# Designing a minibinder for a family S51 peptidase

The target is a family S51 peptidase from Corynebacterium epidermidicanis, possibly a single domain of it. Its binding site consists of several strands, flanked by helices and loops.

Target sequence: MLGSVDTVYVAGGETFDLLQVMHTSGAFEMLKDKVAAGLTYIGTSAGSVVAGPTIEHIAPMDSPEKAPDLHDYTGLSLVDACIVPHASGTIPAYPISVIEEIVAKFGERLPLQLLNDGQALLVEDGKATLI

Starting binder, 75 residues: QSSRRYIIGAFPADDDAIRIEFYKSRRKRPRGRRILLPSTSKSTRAAAVRALRRLARENPEHRDLLERAADVLEQ

Predicted starting complex, target first:
Amino acid sequence: MLGSVDTVYVAGGETFDLLQVMHTSGAFEMLKDKVAAGLTYIGTSAGSVVAGPTIEHIAPMDSPEKAPDLHDYTGLSLVDACIVPHASGTIPAYPISVIEEIVAKFGERLPLQLLNDGQALLVEDGKATLI
Amino acid sequence: QSSRRYIIGAFPADDDAIRIEFYKSRRKRPRGRRILLPSTSKSTRAAAVRALRRLARENPEHRDLLERAADVLEQ
């Protein structure tokens, strides 16, 4: 049945919890394999963050303590960008000071890509375009 | 659509359920594409559809891809 599907939607939850759940459910490796074979991936919020090389950068925004058994923060690696969603500072829970903390702590080492709520990153044939 | 839906680790403390949902497109399928959208805690499939349709209007060169993605999520 999964062989006939062509799209996956990954959304919701807290980023560290989502990654832990992906591992405990077996979805982590399965999604990597399916997207490599042509499955379209649509991620929102936490689903966008887990698509990158690592989720460690999102710790100021989300809560690592919600996934106490998660020790490897490696993401799905579908894109070479560490997504920082809600980057305009317009969401009350994520004021600009949180975004600035992420940039300050991780911006030199990690390939951060800030997304305002009106933006998306489109990846086609290995090329990322901000739209 | 005959797809398996995963609601994995839905905890009472979370405002949004974790969703890993698989779809078979009823129209021309986008292949090997990744669309990463920011969202709020009220981000639902409907909100993703609205964002994709707005982005399609704003980015005519990607309209077919984005509208098809929105159609898939809306089905």

All structures here are models, so every binding effect is a prediction rather than a measurement.

At the start, two binder strands pair with the target: the first along target residues D6 to A11, the second between the target strands carrying Y41 and L121. Each candidate adds binder mutations to the current lead, the best design so far.

## Candidate 1: Y23H, P38V, S41A

True or false: this variant would outperform the starting design in binding the target.

Result: True, by a wide predicted margin. It becomes the current lead.

Binder P38, in the second strand, lies against target P85 and L115. Valine instead forms backbone hydrogen bonds with target G43, S45 and S48, as the pose shifts and the strand slides by one residue. Unlike proline, valine has a backbone NH, which may favor this pairing, though no mutation is tested alone. In the first strand, H23 keeps tyrosine's backbone bonds to target D6 and T7. Loop position 41, previously free, now grazes target H86, I91 and D117.

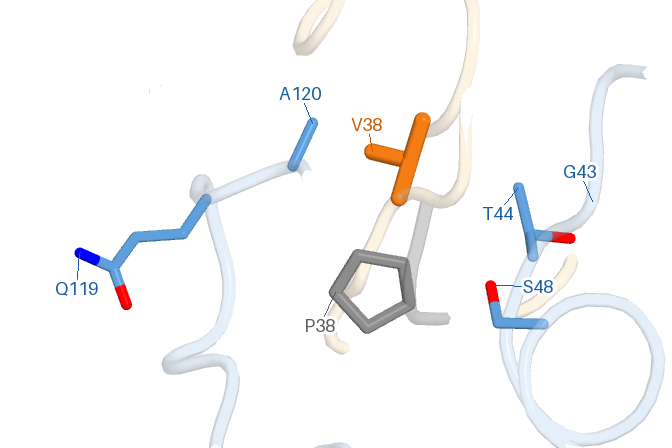
P38V near target G43, S48 and A120, with the old binder laid onto the new pose, the old side chain gray, the new one orange and target residues blue. Throughout, dashed lines are the polar contacts of just the one model drawn; a bond that most other predictions lack is treated as absent in the text.

## Candidate 2: L36I

Good or bad for binding: L36I?

Result: Good, in the prediction. This is the new lead.

Both second-strand residues form backbone bonds with target Y41 and G43 and touch target L122. Elsewhere, binder R34 gains a salt bridge to target D125, and binder L65 and A69 reach the target. Isoleucine's beta-branched side chain favors strands and may steady this segment.

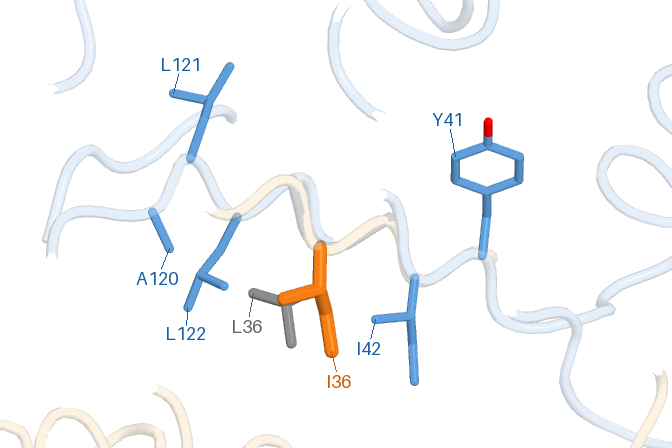
L36I beside target Y41, I42 and L122.

## Candidate 3: I8L, D16N, S39A

Is this variant a stronger binder?

Result: No, it is predicted to be weaker. The lead stands.

In the second strand, binder S39 hydrogen-bonds to target D117 and the backbone of H86. Alanine keeps the strand pairing but loses these bonds without adding packing, a plausible cost within this trio. Two loop gains do not compensate: L8 newly brushes target A27 and M30, and position 16 turns a light touch on target G13 into a backbone bond.

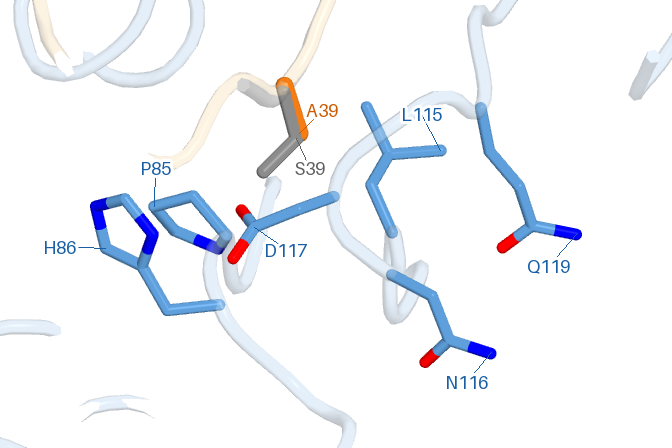
S39A among target P85, H86, L115 and D117.

## Candidate 4: R4V, P12G, L66D

Before ordering this variant, should I expect better or worse binding than the current lead's?

Result: Much worse; predicted binding drops sharply, so it is set aside.

Binder L66, in the second helix, rests against target I131, which aspartate hardly reaches. A charge suits that hydrophobic neighbor poorly, though the loop mutations may contribute. Position 4 trades slight contact with target S4 for packing against V5, and position 12 stays clear of the target. Binder R34 also loses its salt bridge to target D125.

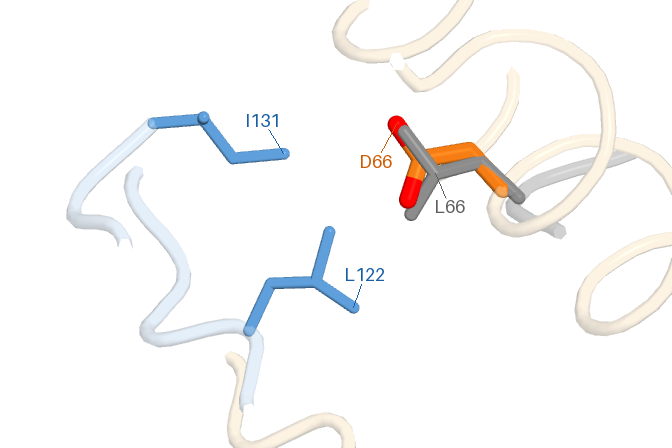
L66D near target L122 and I131.

## Candidate 5: L73F

True or false: the L73F variant would outperform the current lead.

Result: False, it is predicted to fall far short. Leucine stays.

Binder L73, near the end of the second helix, touches target Y9, while phenylalanine touches both Y9 and I42. These contacts do not explain the drop, though the rigid ring may be too bulky here.

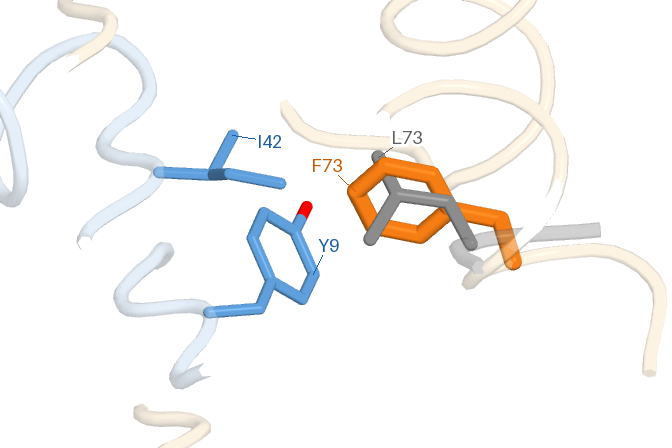
L73F beside target Y9 and I42.

## Candidate 6: I18P, H23Y, L37A

Good or bad for binding: these mutations together?

Result: Bad, according to the model. None is kept.

Binder L37, in the second strand, fills a largely hydrophobic pocket of target Y41, S48, A51, V79 and I83. Alanine reaches only S48, though its backbone still pairs with target L121. In a loop, P18 keeps isoleucine's contact with target L18 but loses D17 and V21. Either loss of packing could outweigh binder Y23, which keeps its backbone bonds and adds contact with target Y9.

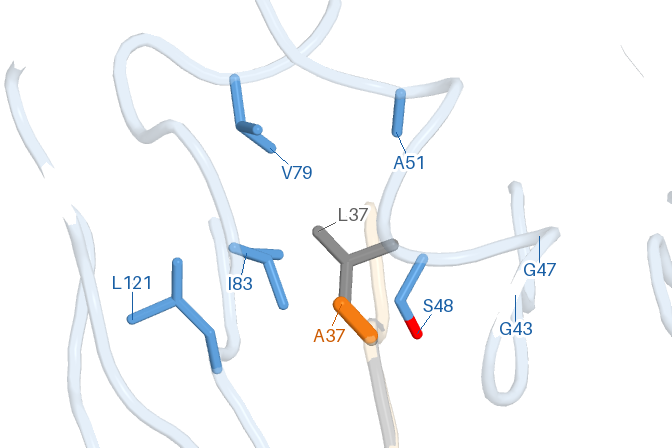
L37A with target S48, A51, V79 and I83.

## Candidate 7: S39L

Is the S39L variant a stronger binder?

Result: No, it is predicted to be much weaker, and serine stays.

Leucine leaves serine's place by target P85, H86 and D117, and loses its backbone pairing with target G118 and Q119. It moves to target G43, T44, S48 and A120, around binder position 38's usual place. This suggests that leucine fits the original spot poorly and pushes the strand out of register.

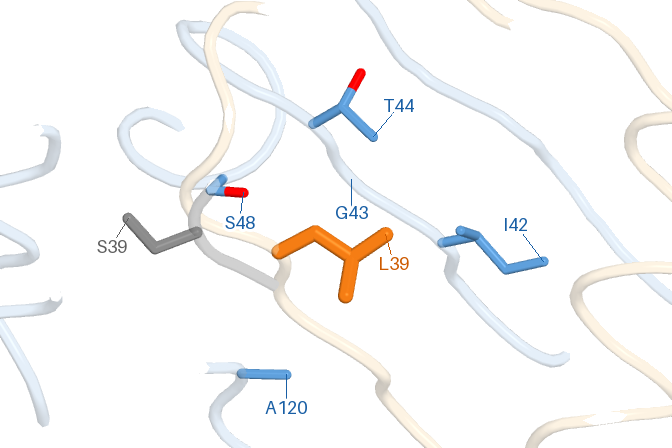
S39L near target G43, T44, S48 and A120, with the old binder laid onto the new pose.

## Candidate 8: Y6D, A10G, R68W

If I order this variant, is it expected to bind better or worse than the current lead?

Result: Better; predicted binding improves, making it the new lead.

In the second helix, position 68 exchanges a salt bridge with target D6 for tryptophan packing against target T40. Binder S25 gains a hydrogen bond to target D6, and binder R29 one to target T40. In the loop, position 6 gives up target M1 and L2, while position 10 remains out of contact. The broad ring and new bonds may help, but the credit cannot be divided.

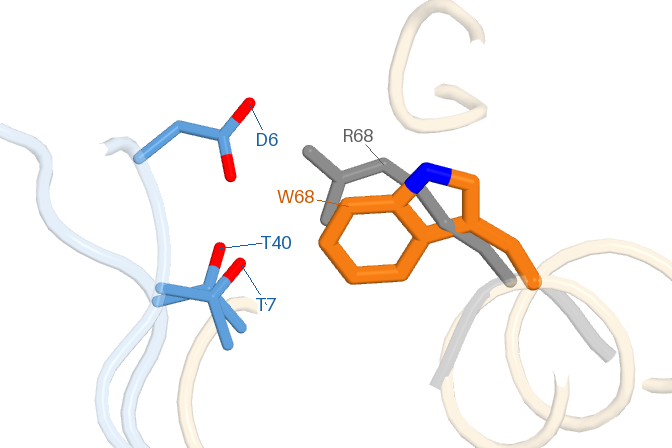
R68W near target D6, T7 and T40.

## Candidate 9: F22H, I36D, L37I

True or false: this variant would outperform the current lead.

Result: False, its predicted binding is far poorer. The lead is unchanged.

In the first strand, H22 keeps phenylalanine's contacts with target V5 and V8 but loses M30 and L31. The pose shifts: binder D36 leaves target I42 and L122 and pairs with L121, while binder I37 leaves the pocket and pairs with target G43. Polar replacements at hydrophobic contacts and a slipped second strand are both plausible causes.

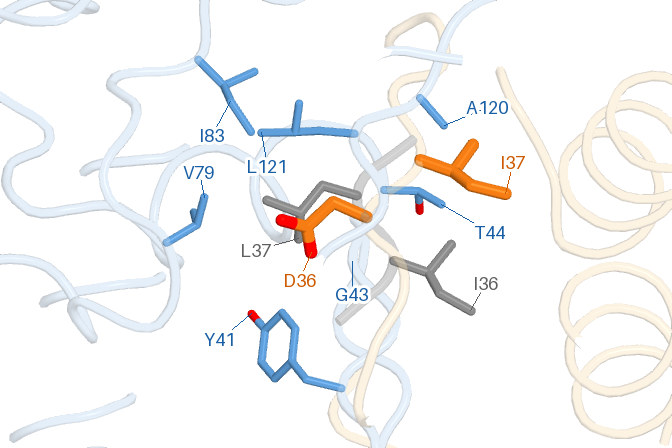
L37I and I36D near target Y41, G43 and L121.

## Candidate 10: E21Y, R29Y, L37I

Good or bad for binding: this combination?

Result: Bad, as modeled, so it is dropped.

Binder I37 stays in the pocket this time but misses target A51 and V79, perhaps because isoleucine branches closer to the backbone. In a loop, Y29 loses arginine's hydrogen bond and packing with target T40. First-strand Y21 meets target Y9 much as glutamate does. Either loss could matter.

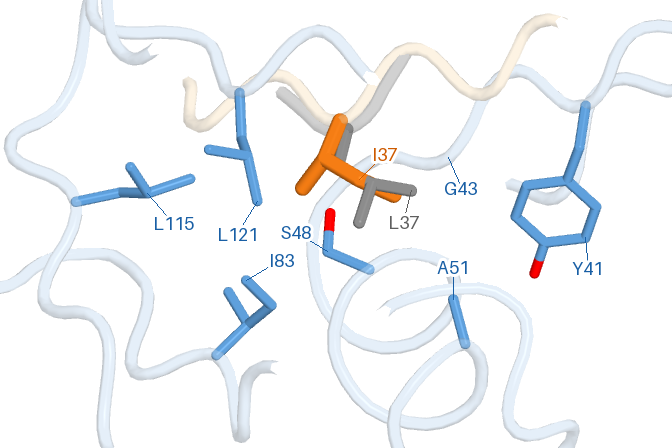
L37I among target Y41, S48, A51 and I83.

## Candidate 11: R19L, R33Q, L73G

Is this variant a stronger binder?

Result: No, it is predicted to bind about as well. The lead stands.

In a loop, Q33 still lies along target L122 to E124 but loses arginine's hydrogen bonds, including those to target K127 and T129. Binder G73 loses target I42 and only skims Y9. First-strand L19 keeps its backbone bond to target A11 and adds packing there. Gains may offset losses, or the lost contacts may matter little.

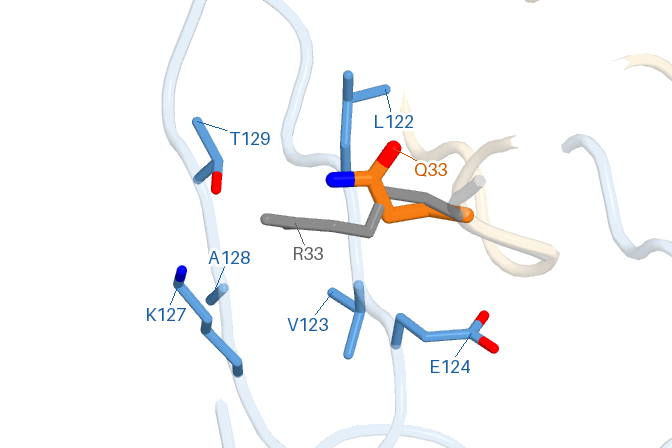
R33Q beside target L122, E124, K127 and T129.

## Candidate 12: I20Y

Before ordering the I20Y variant, should I expect better or worse binding?

Result: Worse; predicted binding drops. Isoleucine stays.

Binder I20, in the first strand, nestles against target V10 and M22. Tyrosine keeps V10 but exchanges M22 for A27. Nearby, binder D16 loses its backbone bond to target G13, and binder I18 loses target V21. The larger ring may dislodge this stretch.

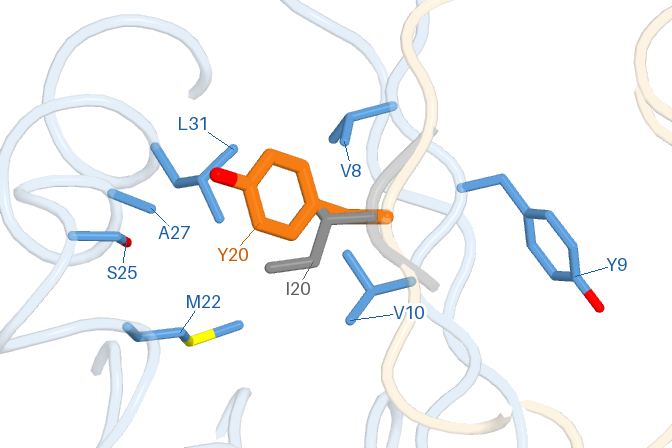
I20Y among target V10, M22 and A27.

## Candidate 13: S39I

True or false: the S39I variant would outperform the current lead.

Result: False, the two are predicted to tie. The lead keeps serine.

Isoleucine loses serine's hydrogen bonds to target H86 and D117, but keeps the backbone pairing and extends its packing from target P85 and L115 to N116 and D117. That packing may repay the lost bonds. Unlike leucine, it stays in place, possibly helped by beta branching.

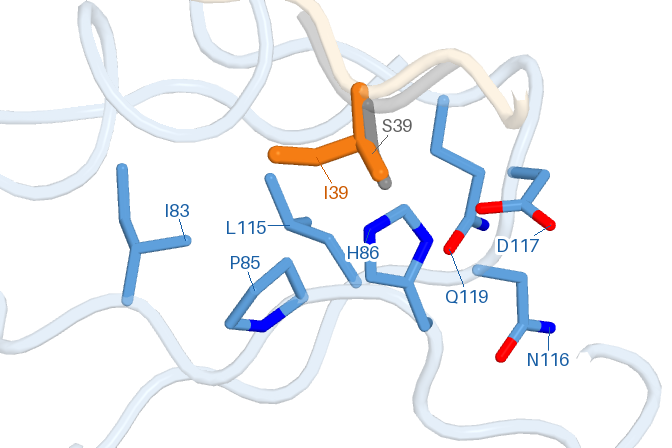
S39I among target P85, L115, N116 and D117.

## Candidate 14: A41L

Good or bad for binding: A41L?

Result: Neither good nor bad in the prediction, so alanine stays.

Binder A41, in the loop after the second strand, only grazes target H86, I91 and D117. Leucine makes firmer contact with I91, but this peripheral packing apparently adds little.

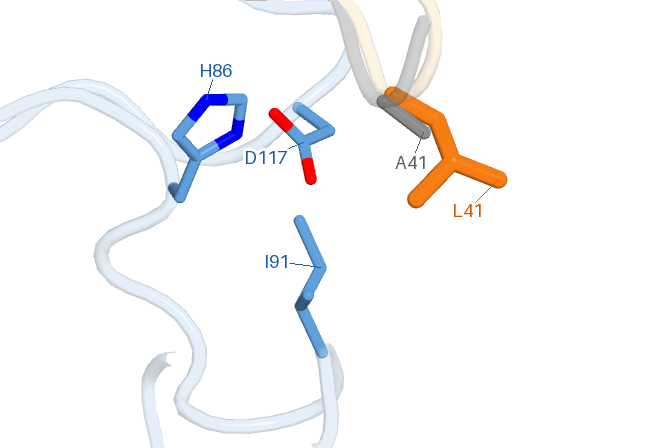
A41L near target H86, I91 and D117.

## Candidate 15: V38G

Is the V38G variant a stronger binder?

Result: No, predicted binding is about equal. Valine is retained.

Glycine preserves valine's backbone bonds to target G43, S45 and S48, although binder R33 loses some contacts. This strand position seems to work mainly through its backbone.

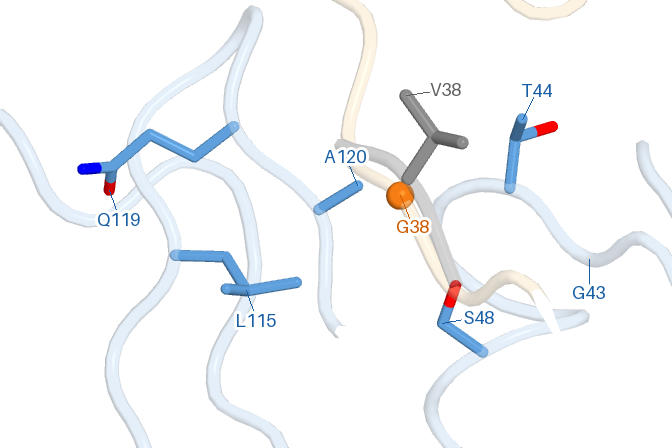
V38G beside target G43, T44 and S48.

## Candidate 16: R5F, R34P, V38R

If I order this variant, is it expected to bind better or worse than the current lead?

Result: Worse; predicted binding falls, and the lead stands.

In the second strand, P34 keeps a backbone bond to target Y41 and touches T40, but loses arginine's pairing with V123 and its bonds to the V35 and L39 backbones. Proline's missing NH and short side chain make it a likely, unproven cause. Binder R38 keeps its backbone bonds and adds a hydrogen bond to target T44, while loop residue F5 newly reaches target L2.

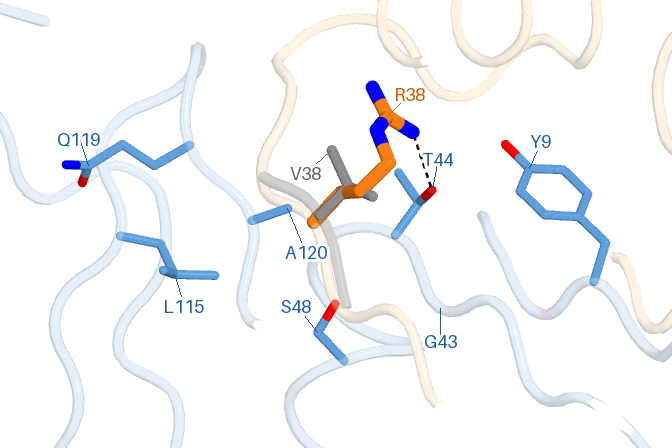
V38R near target G43, T44 and S48.

## The final design

Candidate 8 is the best overall, carrying Y6D, A10G, Y23H, L36I, P38V, S41A and R68W. Its interface is modeled with confidence, and its predicted binding is far better than the starting design's.

Final binder: QSSRRDIIGGFPADDDAIRIEFHKSRRKRPRGRRIILVSTAKSTRAAAVRALRRLARENPEHRDLLEWAADVLEQ

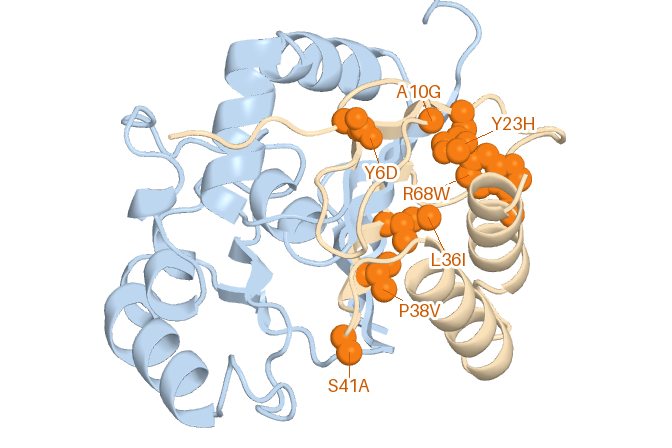
The final complex, with the target pale blue, the binder pale orange and side chains that differ from the start as orange spheres.

## What this target wants

The predictions favor two well-paired binder strands, at positions 19 to 23 and 34 to 39, with hydrophobic side chains sized to fit. Binder I20 suits target V10 and M22, and isoleucine beats leucine at binder position 36. Evidence from combined mutations also supports binder F22 against target M30 and L31, L37 in the pocket by target V79 and I83, L66 against target I131, and W68 against target T40.

Binder position 34 appears to suit arginine, which bonds to the target's backbone. Position 38 needs little side chain, and position 39 accepts hydrogen-bonding serine or well-packed isoleucine. Position 41 takes alanine or leucine equally well.

The predictions disfavor aromatic rings at binder positions 20 and 73 and leucine at 39. Less certainly, they argue against proline in the second strand and polar residues at hydrophobic contacts. An extra contact alone is no assurance of better predicted binding.